Designing a minibinder against a DUF2513 domain-containing protein

The target is a DUF2513 domain-containing protein from Bacteroidota. All structures and binding effects described here come from prediction, not experiment.

Target sequence: MKRDIDLVRKILLEIEKKEDPTGWLIPEIEGYSEDEIIYHIKVLAEADFLDAKNLGGKGGFEWAAINLTWEGHEFLDAARNDTIWKKAKDIITGKMGTASFDVLKRLLIKTAATQLGL

Starting binder: NILIRMLKKRKNMLLAQLVQLKAQEDAVPPGSKKAKKLEKKIKKVRKEYRKVRQAYLNALAAAQQ

Predicted complex (target, then binder):
């Protein structure tokens, strides 16, 4: 299953805005399957973007998230603005087809700085 | 919509229960008598969680039409 950068952003947003900030969440996101959402929670936890609990075992494949890490917050802050997000994605799609999350994060920061005239 | 809110609350309560049971299972020796009892309860709570989650998704879909 490939990482979907739009789904990554949506998951991080849902965790940030949880009604109960101490509660666990497996978000429902329109247009994405349960398996896609759980897979992205797993890999985001492994990448230290969020804290999660593996609920897997015999007959189960669930991962629940609780909060963003410091790195998760910094990525989401760079990715939050829809205009900056769209510009960064258009650059990656137009030049590379795909890029690592590190490259995407650096591009988001640069795009935001350019919007501020820095 | 009160049905969607009730299903969402129940779904999230079952998820919290599942997390708590998994934490208890992780804290005991694998294969112990207590671990086997927890595994059975985890199976039941997971099944109910998935049932309520599906009902929640169905209610959301019905409300959008």
């Amino acid at each position: 299953m490939k990482r979907d950068i739009d789904l990554v952003r949506k998951i991080l947003l849902e965790i940030e805005k949880k009604e109960d900030p101490t509660g666990w969440l497996i978000p429902e996101i329109e247009g994405y399957s349960e398996d896609e959402i759980i897979y992205h929670i797993k890999v985001l936890a492994e990448a230290d973007f969020l804290d999660a609990k593996n609920l897997g075992g015999k007959g189960g494949f669930e991962w629940a998230a609780i909060n963003l890490t410091w790195e998760g917050h910094e990525f989401l802050d760079a990715a939050r603005n829809d205009t900056i997000w769209k510009k960064a994605k258009d650059i990656i799609t137009g030049k590379m087809g795909t890029a690592s999350f590190d490259v995407l994060k650096r591009l988001l920061i640069k795009t935001a700085a350019t919007q501020l005239g820095l | 919509n009160i049905l969607i809110r009730m299903l969402k609350k129940r779904k999230n309560m079952l998820l919290a229960q599942l997390v708590q049971l998994k934490a208890q299972e992780d804290a005991v020796p694998p294969g112990s008598k207590k671990a086997k009892k927890l595994e059975k309860k985890i199976k039941k709570v997971r099944k109910e969680y998935r049932k309520v989650r599906q009902a929640y998704l169905n209610a959301l879909a019905a409300a959008q039409q």

The 65-residue binder meets the target with two helices. On the first, Leu15, Leu18 and Val19 cover a hydrophobic patch that includes target Trp24 and Leu55, while Lys11 and Asp26 pair with target Glu28 and Lys53, respectively. On the second, Arg46 and Arg50 form salt bridges to target Glu62, and Arg53 to target Glu34. Each round changes binder residues in the working design, the best so far.

Round 1. Glu39Tyr, Arg50Phe and Arg53Ala are predicted to impair binding severely. The variant cannot be placed reliably on the target. Removing the arginines that paired with target Glu62 and Glu34 is a plausible cause, though Tyr39 may contribute. The starting design stays.

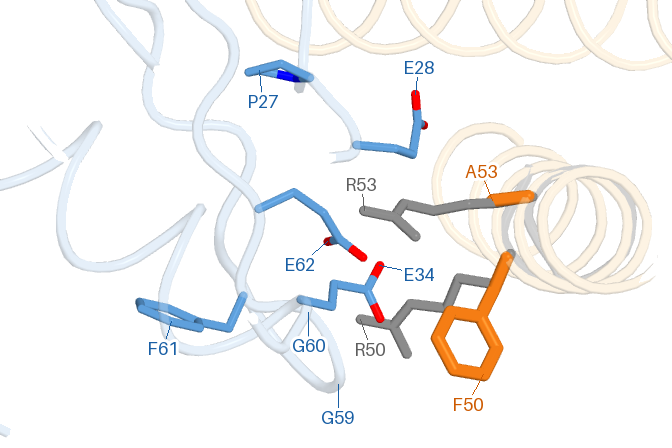
Arg50Phe and Arg53Ala overlaid on the earlier pose near target Glu34 and Glu62, with old side chains gray, new ones orange and target residues blue. The close-ups each come from a single predicted structure, whose polar contacts are dashed; the text goes by what most predictions agree on, which may be fewer bonds.

Round 2. With Ala23Asn and Tyr49Arg, the design ranks higher. Ala23 only grazed target Lys53, whereas Asn23 hydrogen-bonds to it. Tyr49 hardly reached target Ile26, while Arg49 bridges target Glu34 and Glu62, a natural setting for a long, positive side chain. Either change could account for the gain, and both are carried forward.

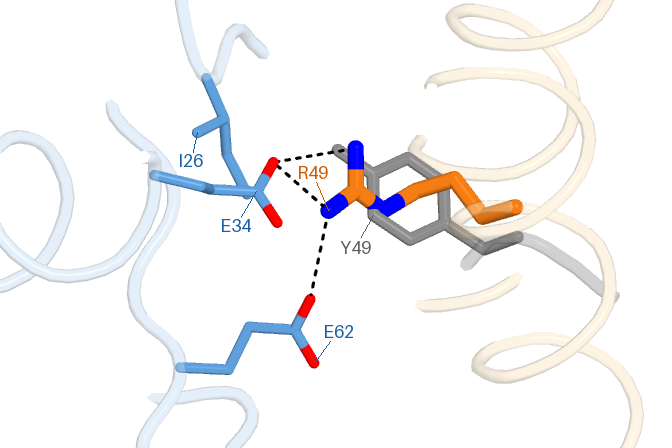
Tyr49Arg with target Ile26, Glu34 and Glu62.

Round 3. Leu15Ile, Leu18Gly and Arg50His are together predicted to be neutral. Ile15 keeps the contacts with target Trp24, Leu25 and Ile26 but not Ala64. Gly18 largely gives up target Leu55, and His50 loses the salt bridge to target Glu62. The thinner contacts do not explain the unchanged standing. The working design is retained.

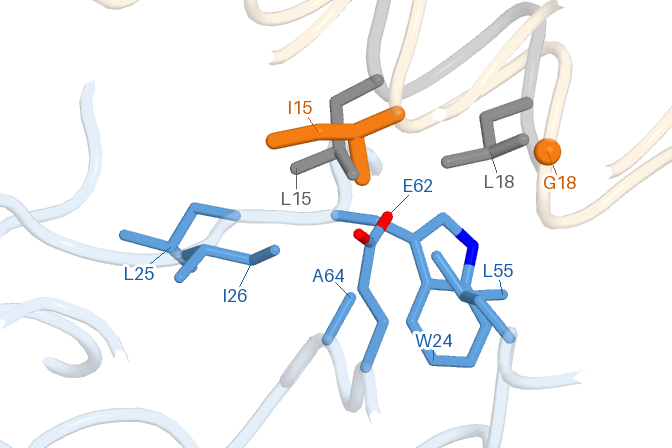
Leu15Ile and Leu18Gly with target Trp24, Leu25, Ile26, Leu55 and Ala64.

Round 4. Asp26Ala, Arg49His and Arg53Leu make a far poorer predicted binder, with no dependable pose. Asp26 had paired with target Lys53, and the arginines with target Glu28, Glu34 and Glu62. The largely uncharged replacements probably cannot sustain that network, and they are dropped.

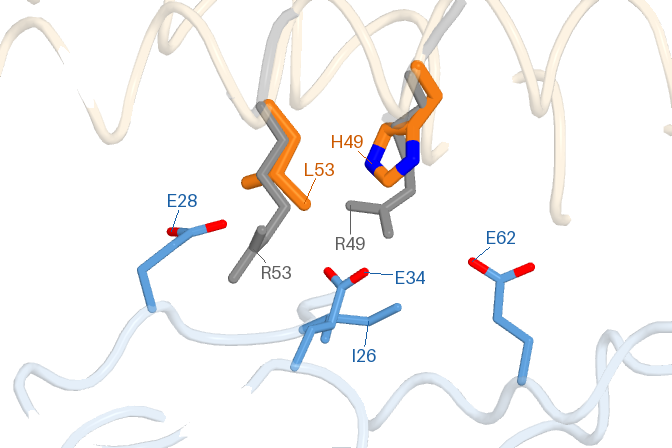
Arg53Leu and Arg49His overlaid on the earlier pose near target Glu28, Glu34 and Glu62.

Round 5. The variant with Val19Trp, Arg46Leu and Leu57Lys ranks far lower and is discarded. Its placement is uncertain, so only the old contacts offer clues. Tryptophan may crowd the space Val19 filled beside target Trp24 and Leu55, and leucine cannot reproduce Arg46's bonds to the target's Leu55 backbone and Glu62. Leu57 had rested against target Glu28.

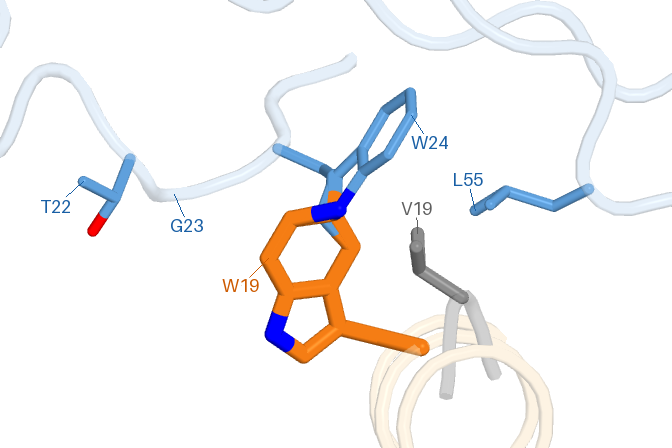
Val19Trp with target Gly23, Trp24 and Leu55.

Round 6. Leu15Val, Ala16Asp and Arg46Lys are predicted to improve binding. Val15 still covers target Trp24, Leu25 and Ile26, and Asp16 adds a hydrogen bond to the target's Trp24 backbone where alanine had no lasting contact. Lys46 keeps arginine's bonds to target Leu55 and Glu62 and also reaches the backbone of target Gly60. Its compact charged tip may suit this glycine-rich loop. All three join the working design.

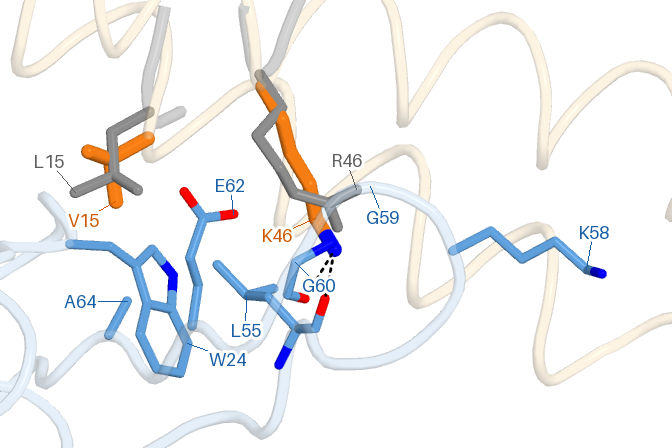
Arg46Lys and Leu15Val with target Trp24, Leu55, Gly59, Gly60 and Glu62.

Round 7. Gln20Ala, Glu39Lys and Asn58Asp give a better predicted binder. Binder positions 20 and 58 make no lasting target contact before or after. Lys39 lies against target Lys58, which Glu39 only brushed, although charge alone would argue against that pairing. Binder Lys46 gains backbone hydrogen bonds to target Gly56 and Lys58, while Lys22 loses its own to target Gly56. A better-seated loop may explain the gain. All three changes are kept.

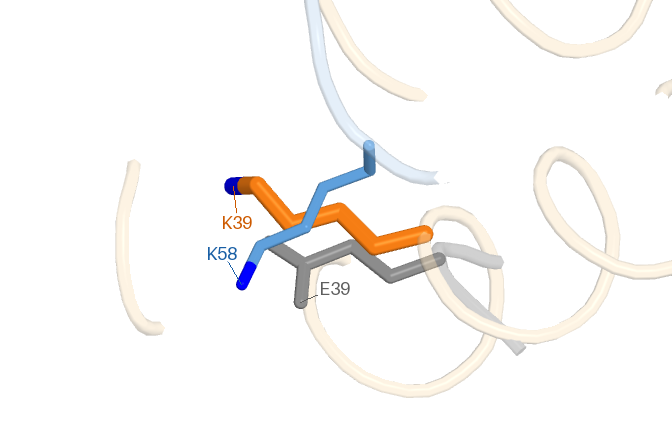
Glu39Lys with target Lys58.

Round 8. Ile42Tyr and Lys46Gly are predicted to be deleterious. Tyr42, like the isoleucine, only skims target Leu55. Gly46 has no side chain to hydrogen-bond to the target's Leu55, Gly56, Lys58 and Gly60 backbone, the likelier source of the decline. Neither is adopted.

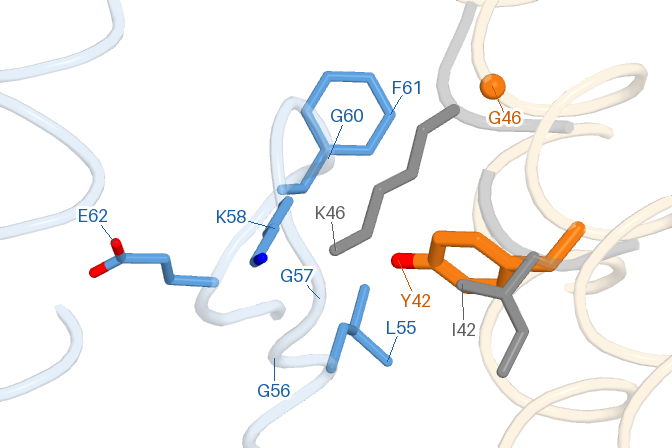
Lys46Gly and Ile42Tyr with target Leu55, Gly56, Lys58 and Gly60.

Round 9. After Met6Lys, Lys11Arg and Arg49His, the design ranks much lower. Position 6 remains off the interface, and Arg11 preserves the salt bridge to target Glu28. His49, shorter and mostly neutral, loses the bridges to target Glu34 and Glu62, making it the main suspect. The working design stands.

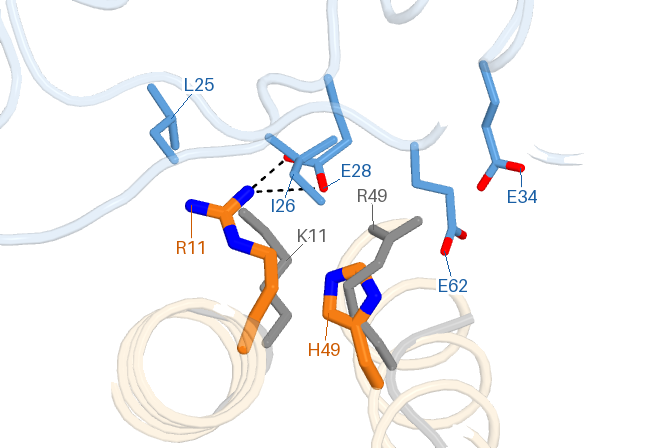
Lys11Arg and Arg49His with target Glu28, Glu34 and Glu62.

Round 10. Lys22Met and Arg50Ala are predicted to impair binding sharply and are set aside. Met22 keeps contact with target Leu55 but not target Lys53. Ala50 loses arginine's bonds to the target's Gly59 backbone and Glu62. Since His50 also gave up that salt bridge in a neutral round, its loss alone is an incomplete explanation.

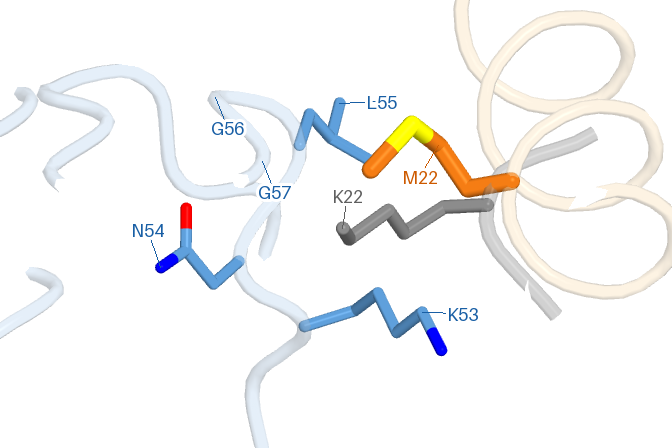
Lys22Met with target Lys53, Leu55 and Gly56.

Round 11. Lys46Arg and Arg49Phe yield a much poorer predicted binder. Arg46 pairs with target Glu62, but its backbone bonding shrinks to target Leu55 alone. Phe49 still touches target Ile26 yet offers no charge to target Glu34 and Glu62. The pair roughly undoes earlier changes at these positions and is not kept.

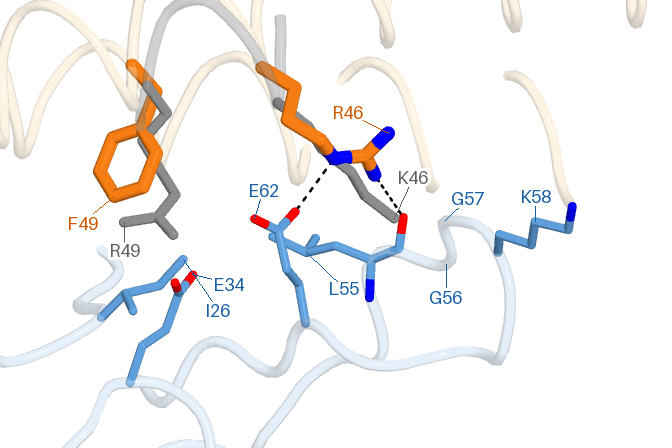
Lys46Arg and Arg49Phe with target Ile26, Glu34, Leu55 and Glu62.

Round 12. Leu18Ile, Lys46Gln and Arg49Lys are predicted to be strongly deleterious. Ile18 maintains contact with target Leu55, but neutral Gln46 loses lysine's hydrogen bonds to the loop. Lys49 pairs with target Glu62 while letting go of target Glu34 and Ile26, suggesting that arginine's broader head matters as well as its charge. The working design is unchanged.

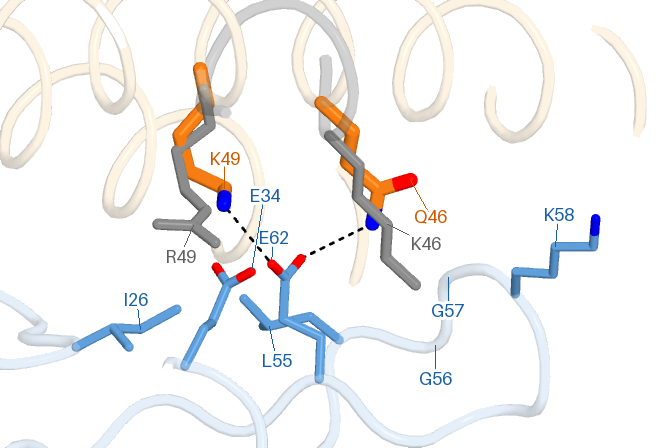
Lys46Gln and Arg49Lys with target Ile26, Glu34, Gly56 and Glu62.

Round 13. With Val19Lys and Arg53Lys, the variant ranks far lower. It also sits differently on the target. Lys19 abandons valine's contacts with target Trp24 and Lys53. The binder's new Lys53 keeps the bridge to target Glu34 but trades target Glu28 for Ile26. Losing a small hydrophobic anchor may drive the shift. Both changes are dropped.

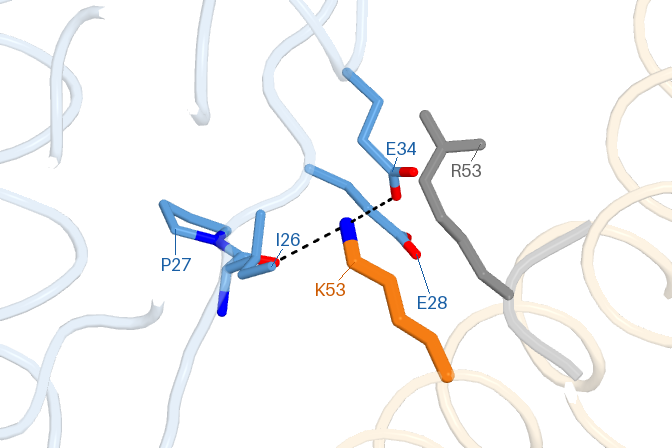
Arg53Lys with target Ile26, Glu28 and Glu34.

Round 14. Asp16Leu, Val19Leu and Lys39Arg are predicted to impair binding greatly. No trustworthy pose emerges. Leu16 cannot supply aspartate's hydrogen bond to target Trp24, and Leu19 may be too large for valine's place beside it. The effect of Arg39, at a position that met target Lys58, is unclear. None is kept.

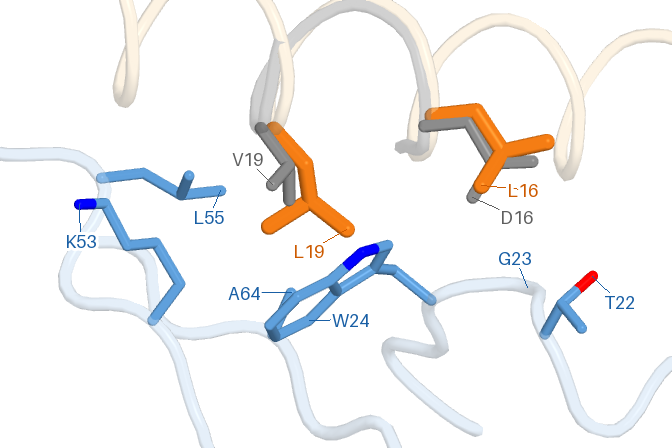
Val19Leu and Asp16Leu overlaid on the earlier pose near target Trp24, Lys53 and Leu55.

Round 15. Asn23Trp, Lys46Glu and Arg53Asn produce a far poorer predicted binder. Trp23 swaps a hydrogen bond to target Lys53 for packing against it and target Trp24. Glu46 loses the loop hydrogen bonds and puts negative charge beside target Glu62, probably causing repulsion. Asn53 reaches target Glu34 with a hydrogen bond instead of a salt bridge. The variant is rejected.

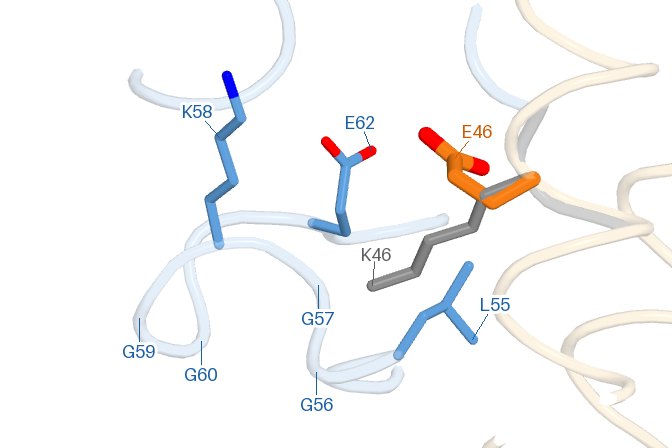
Lys46Glu with target Leu55, Gly56, Gly60 and Glu62.

Round 16. The combination of Val19Trp and Arg49Gly ranks much lower and is not adopted. Its position on the target is unresolved. Tryptophan may not fit where valine met target Trp24 and Lys53, while glycine removes the bridges to target Glu34 and Glu62 and may destabilize the helix.

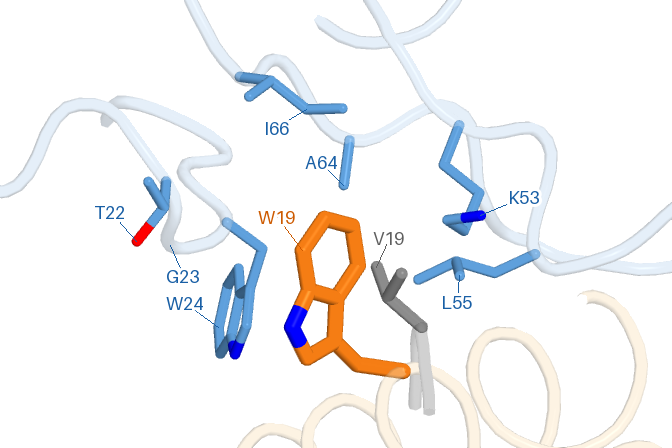
Val19Trp with target Trp24, Lys53 and Leu55.

Round 17. Asn12His and Arg53Ile are predicted to be highly deleterious. His12 stays, like asparagine, at the fringe of target Trp24 and Leu25. Ile53 scarcely reaches target Glu28 and Glu34 and loses the salt bridge to the latter, which probably explains most of the drop. The working design is retained.

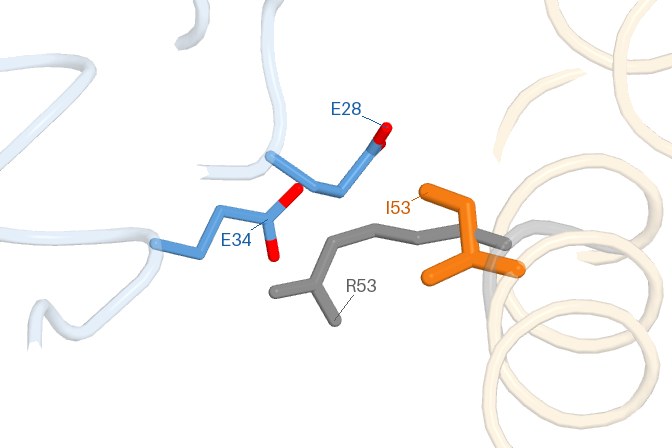
Arg53Ile with target Glu28 and Glu34.

The best design is the one from round 7, carrying Leu15Val, Ala16Asp, Gln20Ala, Ala23Asn, Glu39Lys, Arg46Lys, Tyr49Arg and Asn58Asp. It is a far better predicted binder than the start, and its interface is modelled with confidence.

Final binder: NILIRMLKKRKNMLVDQLVALKNQEDAVPPGSKKAKKLKKKIKKVKKERRKVRQAYLDALAAAQQ

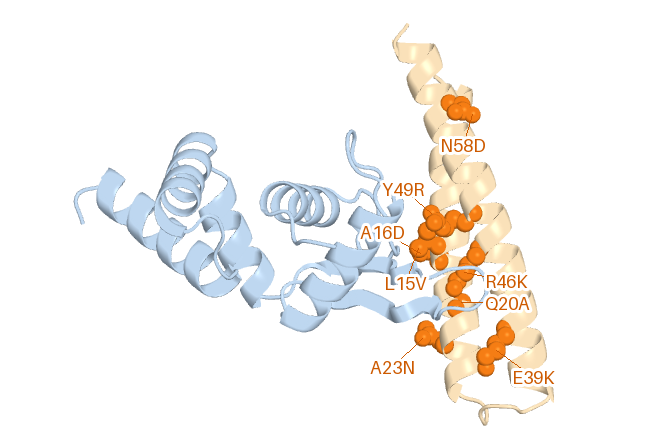
The final complex, with the target pale blue, the binder pale orange and side chains that differ from the start as orange spheres.

Because changes always came in groups, preferences at single positions are inferences. On the second helix, the predictions favor arginines at binder positions 49 and 53, facing the acidic patch of target Glu28, Glu34 and Glu62. Every variant replacing either arginine ranks far lower, even with lysine. Position 46 does best with lysine, which hydrogen-bonds to the target backbone from Leu55 to Gly60. Arg50 also engages target Glu62, though the evidence that it is needed is mixed.

On the first helix, the predictions favor compact hydrophobic side chains at 15 and 19 against target Trp24 and its neighbors. Polar partners surround them: Lys11 for target Glu28, Asp16 for the target's Trp24 backbone, and Asn23 and Asp26 for target Lys53. Positions 15 and 18 appear relatively tolerant. The predictions argue against larger or charged residues at 19, against neutral or acidic ones at 46, and against removing positive charge at 49 and 53.